Side-chain changes in a minibinder against a HEAT repeat protein

The target is a HEAT repeat domain-containing protein from Candidatus Micrarchaeota, or possibly one domain of it.

Target sequence: MASPSNPILERLMLNAIKDPGELAEFAASHENPEVCKEALDKLMKMDLLEERKAALICSVVKKTSHEPVARHALGYCAVSTLPDNVKARMLRKALDEIKFESVRKEMEAWLKEHGY

Starting binder sequence: MSEEERAERQARLTAKFLKKHEGDPELVIKNAAHALEQSPLLKKFVVKYFGRKNIEKYIKKKEGSKDPNVREAAEKAKKALKELEASQ

Co-folded model of the target and the binder:
């Protein structure tokens, strides 16, 4: 029995989540950063409006305690086809809450390159 | 700004982001695969600006990954390149 650190169990827990908001909360709060990134990947595969996906992704960037998770989420936001002003508004709201200086600096650089 | 101009600008920025993060191949292949799926225009321009050979490099690096999501991303990117080739 490998319950405490069993990747199969963690994947089963992840597969049980059907609600996009719940999936994003799981991605933002789970202890294992690799499972968090997997949750983000599953969220991005869901048939949702791109704006809804981006909002959920930004919530993960703000809440996560894992720099690799924040960086992965930022990548998905950066490749989004949403209008630049919408992405800029979402990112600006997240800036003051970002826990990782390197990610904050990257978000600021992204905003500058988009003219914000 | 036209749909084509928007897609091209987005692709230039996407390619710049991916190139900046080439030290993280998992991030690169997952985000490239996602970008290539967004639309035919974005697929065309991401291939143009990030580079077909560069995408193929990351596919090769990650198609044998033990992580099924990483393998899936590599497979999706490979499919996108084949679709683009077939349409030209």
């Amino acid at each position: 029995m490998a319950s405490p650190s069993n990747p199969i169990l963690e994947r089963l827990m992840l597969n049980a989540i059907k609600d996009p908001g719940e999936l994003a909360e799981f991605a933002a709060s789970h202890e294992n950063p690799e499972v968090c990134k997997e949750a983000l990947d599953k969220l991005m595969k869901m048939d949702l409006l791109e704006e809804r996906k981006a909002a959920l992704i930004c919530s993960v960037v703000k809440k996560t305690s894992h720099e690799p998770v924040a960086r992965h989420a930022l990548g998905y936001c950066a490749v989004s086809t949403l209008p630049d002003n919408v992405k800029a508004r979402m990112l600006r709201k997240a800036l003051d809450e970002i826990k990782f200086e390197s990610v904050r600096k990257e978000m600021e650089a992204w905003l500058k390159e988009h003219g914000y | 700004m036209s749909e084509e101009e928007r897609a091209e600008r987005q692709a230039r920025l996407t390619a710049k982001f991916l190139k900046k993060h080439e030290g993280d191949p998992e991030l690169v292949i997952k985000n490239a695969a996602h970008a290539l799926e967004q639309s035919p225009l974005l697929k065309k321009f991401v291939v143009k600006y990030f580079g077909r050979k560069n995408i193929e490099k990351y596919i090769k690096k990650k198609e044998g990954s033990k992580d099924p999501n990483v393998r899936e991303a590599a497979e999706k990117a490979k499919k996108a390149l084949k679709e683009l080739e077939a349409s030209q």

All structures and binding effects here are model predictions, and experiments might show otherwise.

The first round mutates the binder with Phe17→Ser/Asn69→Met, a pair disfavored by the calculation. Phe17, in helix 1, lies against the target's Gly75 and Ala78, while Asn69, in helix 5, hydrogen-bonds to the target's Glu38 and Lys45. Serine gives up the ring and methionine the polar amide. The variant cannot be placed reliably, and the starting design remains the running best.

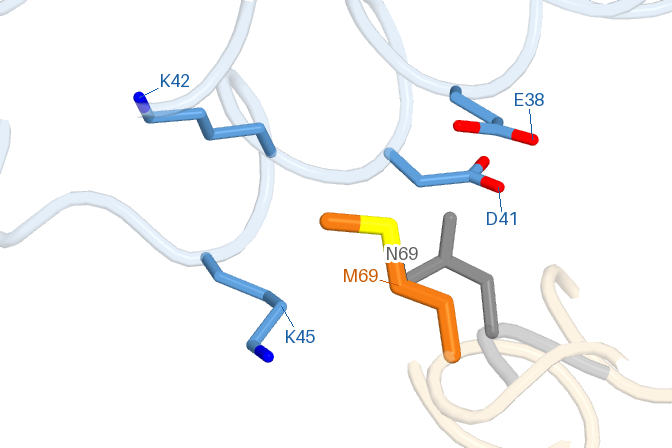
Asn69→Met near target Glu38, Asp41, Lys42 and Lys45, with the old side chain gray, the new one orange and target residues blue. Each close-up shows one of several predicted models, with close polar atoms joined by dashes; the text follows the consensus of the predictions, so the two can differ.

With Phe17→Trp/Asn31→Met, the binder is predicted to bind far more tightly. Trp17 still covers the target's Gly75 and Ala78 and adds a hydrogen bond to its Glu106. In helix 2, Met31 gives up asparagine's bond to the backbone of target Tyr76 but extends its contacts from Gly75 and Tyr76 to His72 and Val79. Glycine and alanine leave room on a helix surface, which larger hydrophobic groups plausibly fill. Both mutations enter the running best, their separate shares unknown.

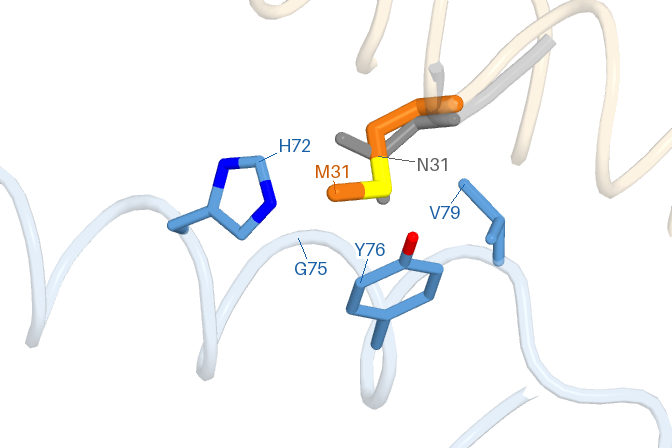
Asn31→Met beside target His72, Gly75, Tyr76 and Val79.

Leu13→Ile/Leu27→Phe is expected to reduce affinity sharply. Ile13 keeps leucine's contact with target His114 and adds Glu113, while Phe27 keeps target Arg71 but loses His72. The binder's Gln10 also loses hydrogen bonds to target Ala78 and Lys87, and its Thr14 leaves Val79, suggesting that the altered shapes disturb the seating of helix 1.

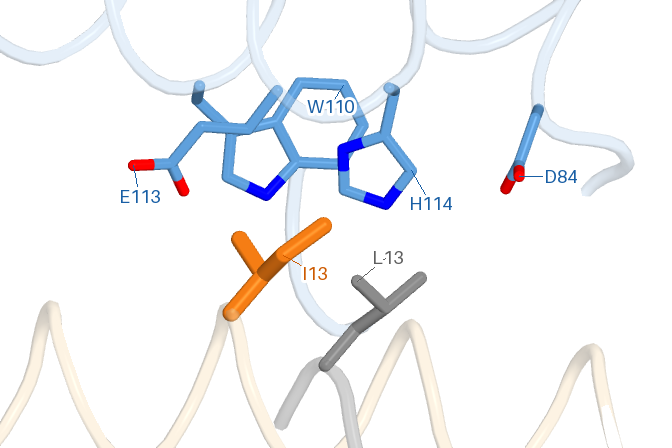
Leu13→Ile among target Asp84, Trp110, Glu113 and His114.

The next round, Lys20→Arg/Glu26→Asn, is predicted to be damaging. Arg20 preserves lysine's salt bridge to target Glu113. Asn26 escapes the like charge of target Glu34 but forfeits the salt bridge to Lys37, which may matter more.

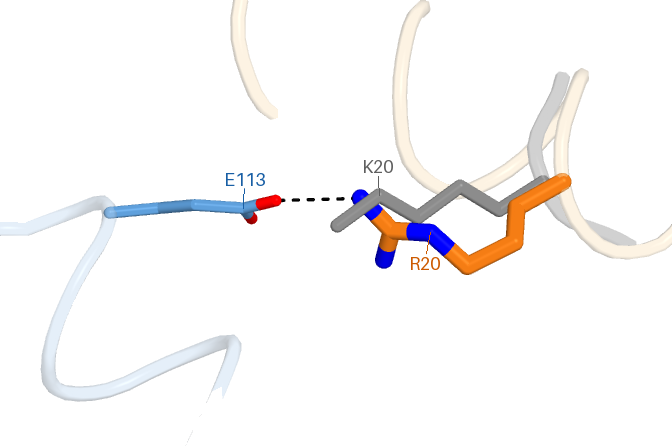
Lys20→Arg beside target Glu113.

By the model, His34→Val/Gln38→Leu makes the binder much less likely to bind. In helix 2, His34 rests against the target's Met44 and Tyr76, and Gln38 against its Thr81. No dependable complex emerges for the variant. Valine may be too short to replace the ring, and it also suits helices poorly.

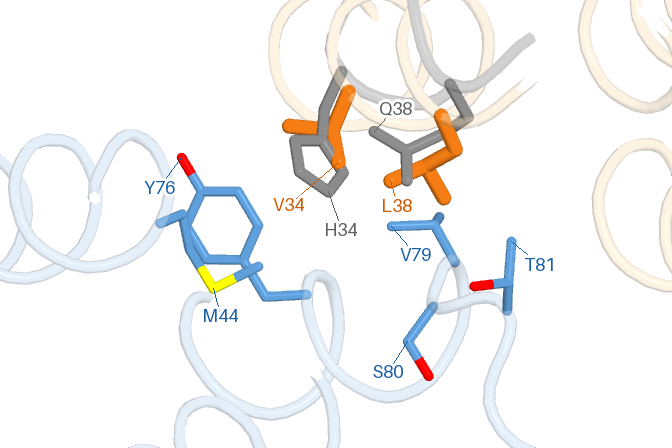
His34→Val/Gln38→Leu with target Met44, Tyr76, Val79, Ser80 and Thr81.

The calculation strongly disfavors Met31→Val/His34→Met. Both original side chains touch target Tyr76, and the variant's position on the target is uncertain. Shortening one while removing the other's ring probably leaves this patch poorly covered.

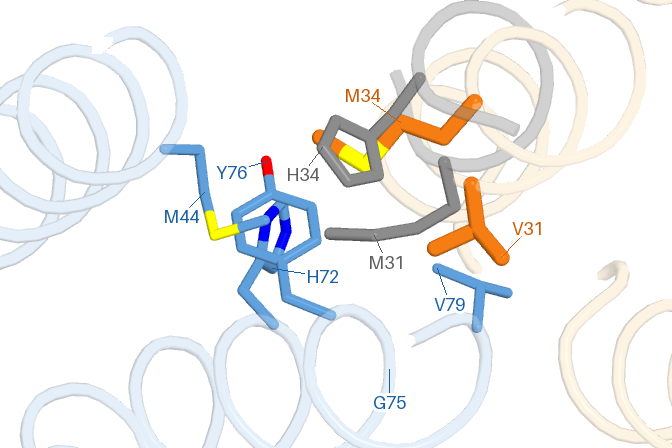
Met31→Val/His34→Met with target Met44, His72, Gly75, Tyr76 and Val79.

A binder carrying Trp17→Tyr/Pro68→Asp is predicted to bind more weakly. Tyr17 covers target Gly75 and Ala78 and reaches Val79, but lacks tryptophan's hydrogen bond to Glu106. In helix 5, Asp68 only grazes target Arg11, against which proline sits, so the opposite charges yield no salt bridge. Either loss could contribute.

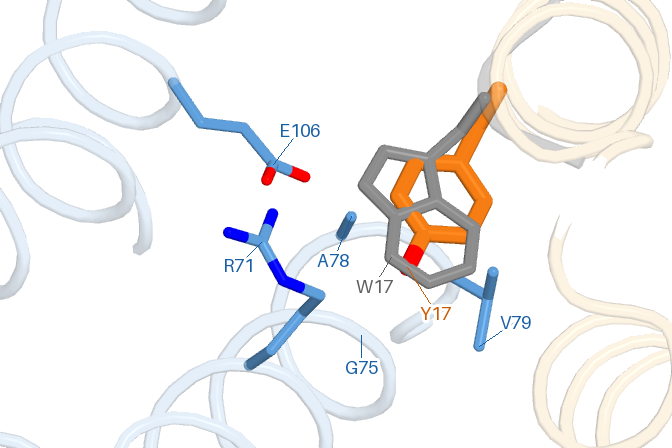
Trp17→Tyr with target Arg71, Gly75, Ala78, Val79 and Glu106.

Leu27→Phe/Lys30→Arg is predicted to be very damaging. Phe27 retains leucine's contacts with target Arg71 and His72. Arg30 keeps the salt bridge to target Asp41, but loses His72 and brings its charge near Lys37. The binder's Trp17 also slips off target Ala78, and its Met31 off Val79, as though the bulkier pair displaces its neighbors.

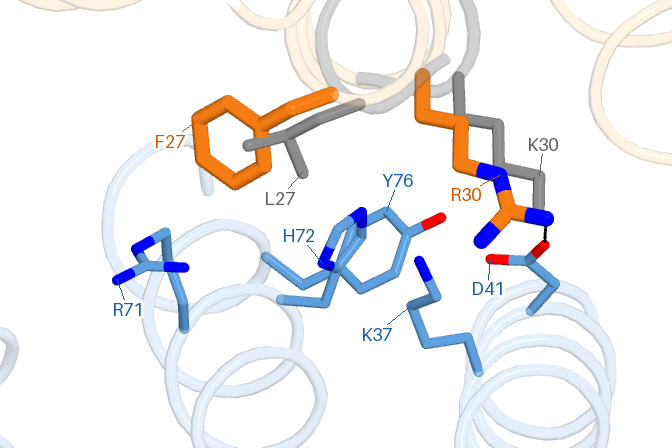
Leu27→Phe/Lys30→Arg with target Lys37, Asp41, Arg71, His72 and Tyr76.

For Lys30→Leu/Glu72→Trp, the expected result is a large drop in affinity. The binder's Lys30 pairs with target Asp41, and its Glu72 with target Lys45. Neither hydrophobic replacement can form a salt bridge, which may be why the model finds no convincing arrangement.

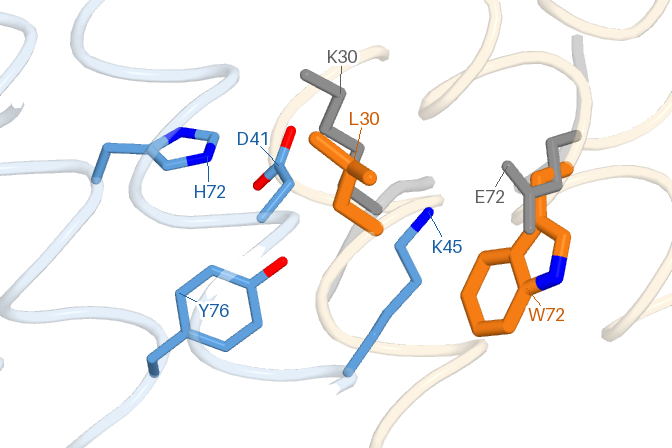
Lys30→Leu/Glu72→Trp with target Asp41, Lys45, His72 and Tyr76.

Arg9→Phe/Glu26→Ile leaves the binder less likely to bind, by the model. Phe9 merely brushes target Asp84, arginine's salt-bridge partner, and Ile26 makes no lasting contact in place of the pairing with target Lys37. These charged sites seem to offer little to nonpolar groups.

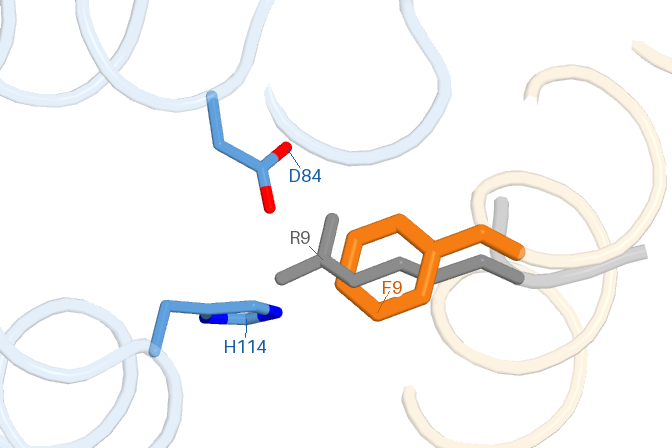
Arg9→Phe near target Asp84 and His114.

Thr14→Val/Trp17→Phe is heavily disfavored by the calculation. Thr14 touches target Val79, and valine keeps its shape without the hydroxyl, while phenylalanine cannot donate tryptophan's hydrogen bond to target Glu106. The variant has no trustworthy placement. Since the starting design accommodates Phe17, these contacts do not fully explain so large a loss.

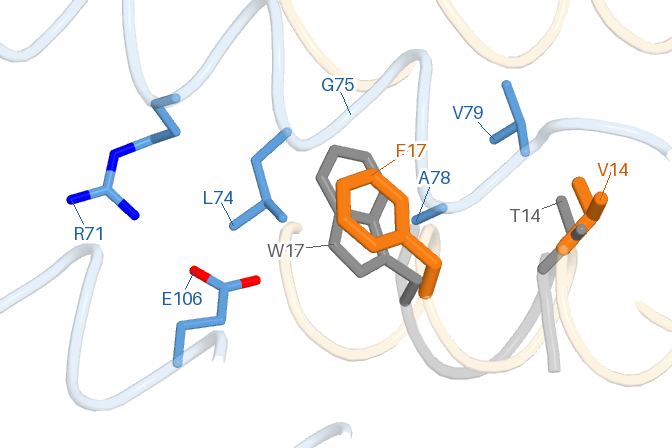
Thr14→Val/Trp17→Phe with target Arg71, Leu74, Gly75, Ala78, Val79 and Glu106.

Much weaker binding is predicted for Met31→Glu/Asp67→Ser. Glu31 hydrogen-bonds to the backbone of target Tyr76, as asparagine does, but loses His72 and Val79, and the binder's Trp17 loses its bond to target Glu106. Ser67, in a loop, removes a negative charge near target Glu34 and Glu38. That should be harmless, so a carboxylate on a largely nonpolar patch is the likelier cause.

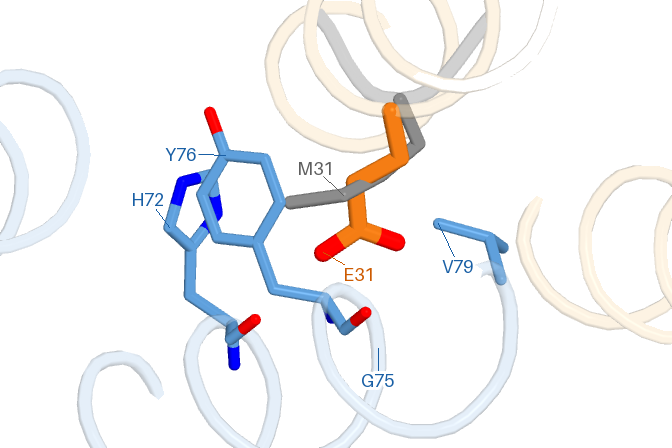
Met31→Glu beside target His72, Gly75, Tyr76 and Val79.

His34→Tyr/Asn69→Ser is expected to enhance affinity. Tyr34 keeps histidine's contacts with target Met44 and Tyr76, adds Val79 and hydrogen-bonds to Glu50. Position 69 is by now only loosely engaged, with either asparagine or serine. The longer, hydroxyl-tipped ring therefore probably supplies the gain, although it is not tested alone. Both mutations join the running best.

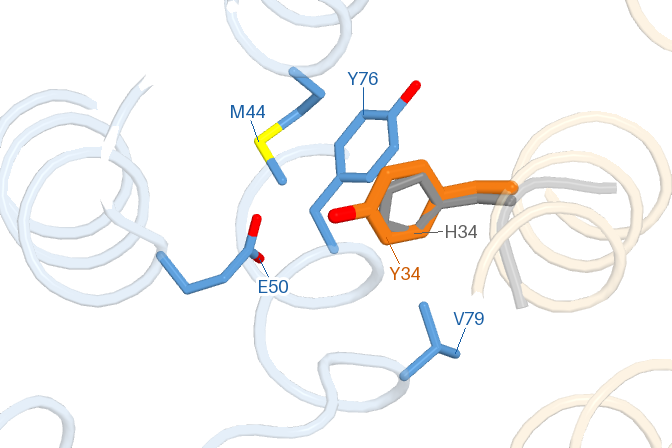
His34→Tyr with target Met44, Glu50, Tyr76 and Val79.

The model expects Lys16→Tyr/Lys76→Arg to reduce affinity. Tyr16 leans on target Glu113 and hydrogen-bonds to it, replacing a salt bridge, while the binder's Arg76 remains a like charge near target Lys45. The binder's Trp17 also loses its bond to target Glu106. The pair thus appears to sacrifice an attraction without relieving a repulsion.

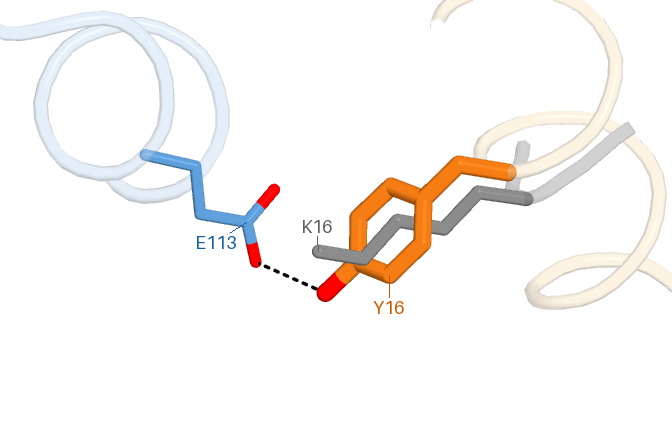
Lys16→Tyr beside target Glu113.

Trp17→Tyr/Pro68→Trp is predicted to be tolerated, with essentially no change, and the running best stands. Tyr17 again trades the bond to target Glu106 for contact with Val79. Trp68 settles against target Arg11, which proline no longer steadily touches. This new contact may offset a loss at position 17, or tyrosine may simply be adequate there.

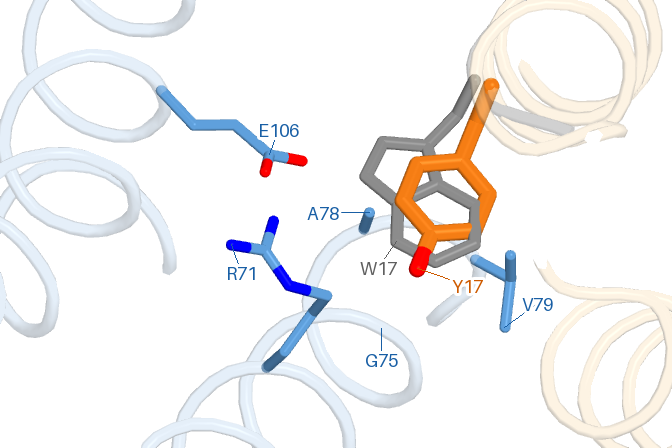
Trp17→Tyr with target Arg71, Gly75, Ala78, Val79 and Glu106.

Ala11→Gly/Asp67→Ser makes little difference to predicted binding and is not carried forward. Neither alanine nor glycine at binder position 11 holds a target contact. Ser67 again removes the charge near target Glu34 and Glu38, so either that repulsion is minor or glycine's cost to the helix cancels the relief. The result supports attributing the earlier loss to Glu31.

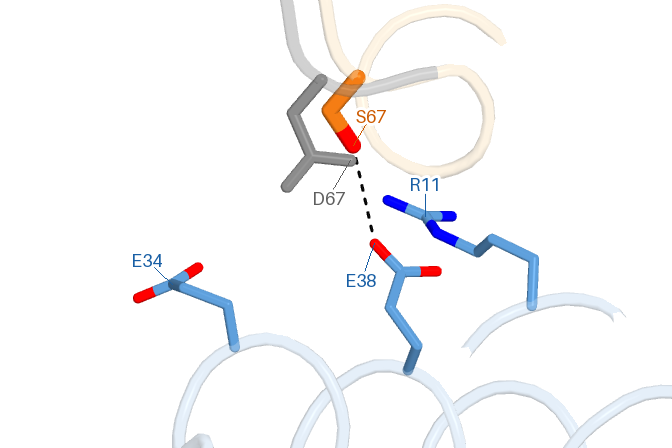
Asp67→Ser near target Arg11, Glu34 and Glu38.

With Lys30→Asn/Met31→Ile, the binder is far less likely to bind, by the model, and its placement is unresolved. Asparagine cannot reproduce lysine's salt bridge to target Asp41. Isoleucine, though hydrophobic, is branched and probably lacks methionine's reach from target His72 to Val79.

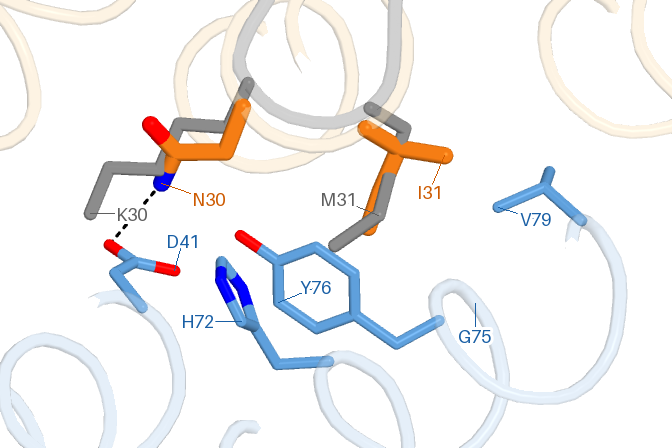
Lys30→Asn/Met31→Ile with target Asp41, His72, Gly75, Tyr76 and Val79.

The best design overall carries Phe17→Trp/Asn31→Met/His34→Tyr/Asn69→Ser. It is predicted to bind far more tightly than the starting design, through a confidently modelled interface.

Final binder sequence: MSEEERAERQARLTAKWLKKHEGDPELVIKMAAYALEQSPLLKKFVVKYFGRKNIEKYIKKKEGSKDPSVREAAEKAKKALKELEASQ

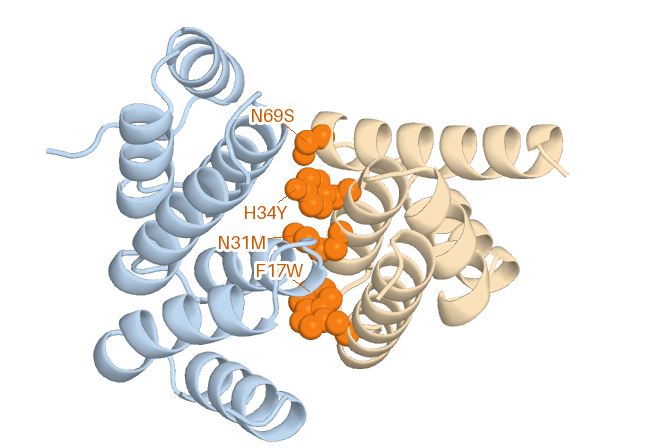
The final complex, with the target pale blue, the binder pale orange and side chains that differ from the start as orange spheres.

On this target, the predictions favor covering the helical surface at Gly75, Tyr76, Ala78 and Val79 with large side chains from binder helices 1 and 2. Position 17 suits tryptophan, though tyrosine passes in one pairing. Position 31 suits long, unbranched methionine, and position 34 suits tyrosine, which spans the target's Met44 to Val79 and bonds to Glu50.

Around this core, the model prefers to keep complementary charges: binder Arg9 with target Asp84, Lys16 and Lys20 with Glu113, Glu26 with Lys37, Lys30 with Asp41, and Glu72 with Lys45. Variants fare worse with serine at binder position 17, branched or acidic residues at 31, valine or methionine at 34, phenylalanine at 27, or neutral replacements for salt-bridging residues. Because every mutation is tested in a pair, these preferences for individual positions remain inferences.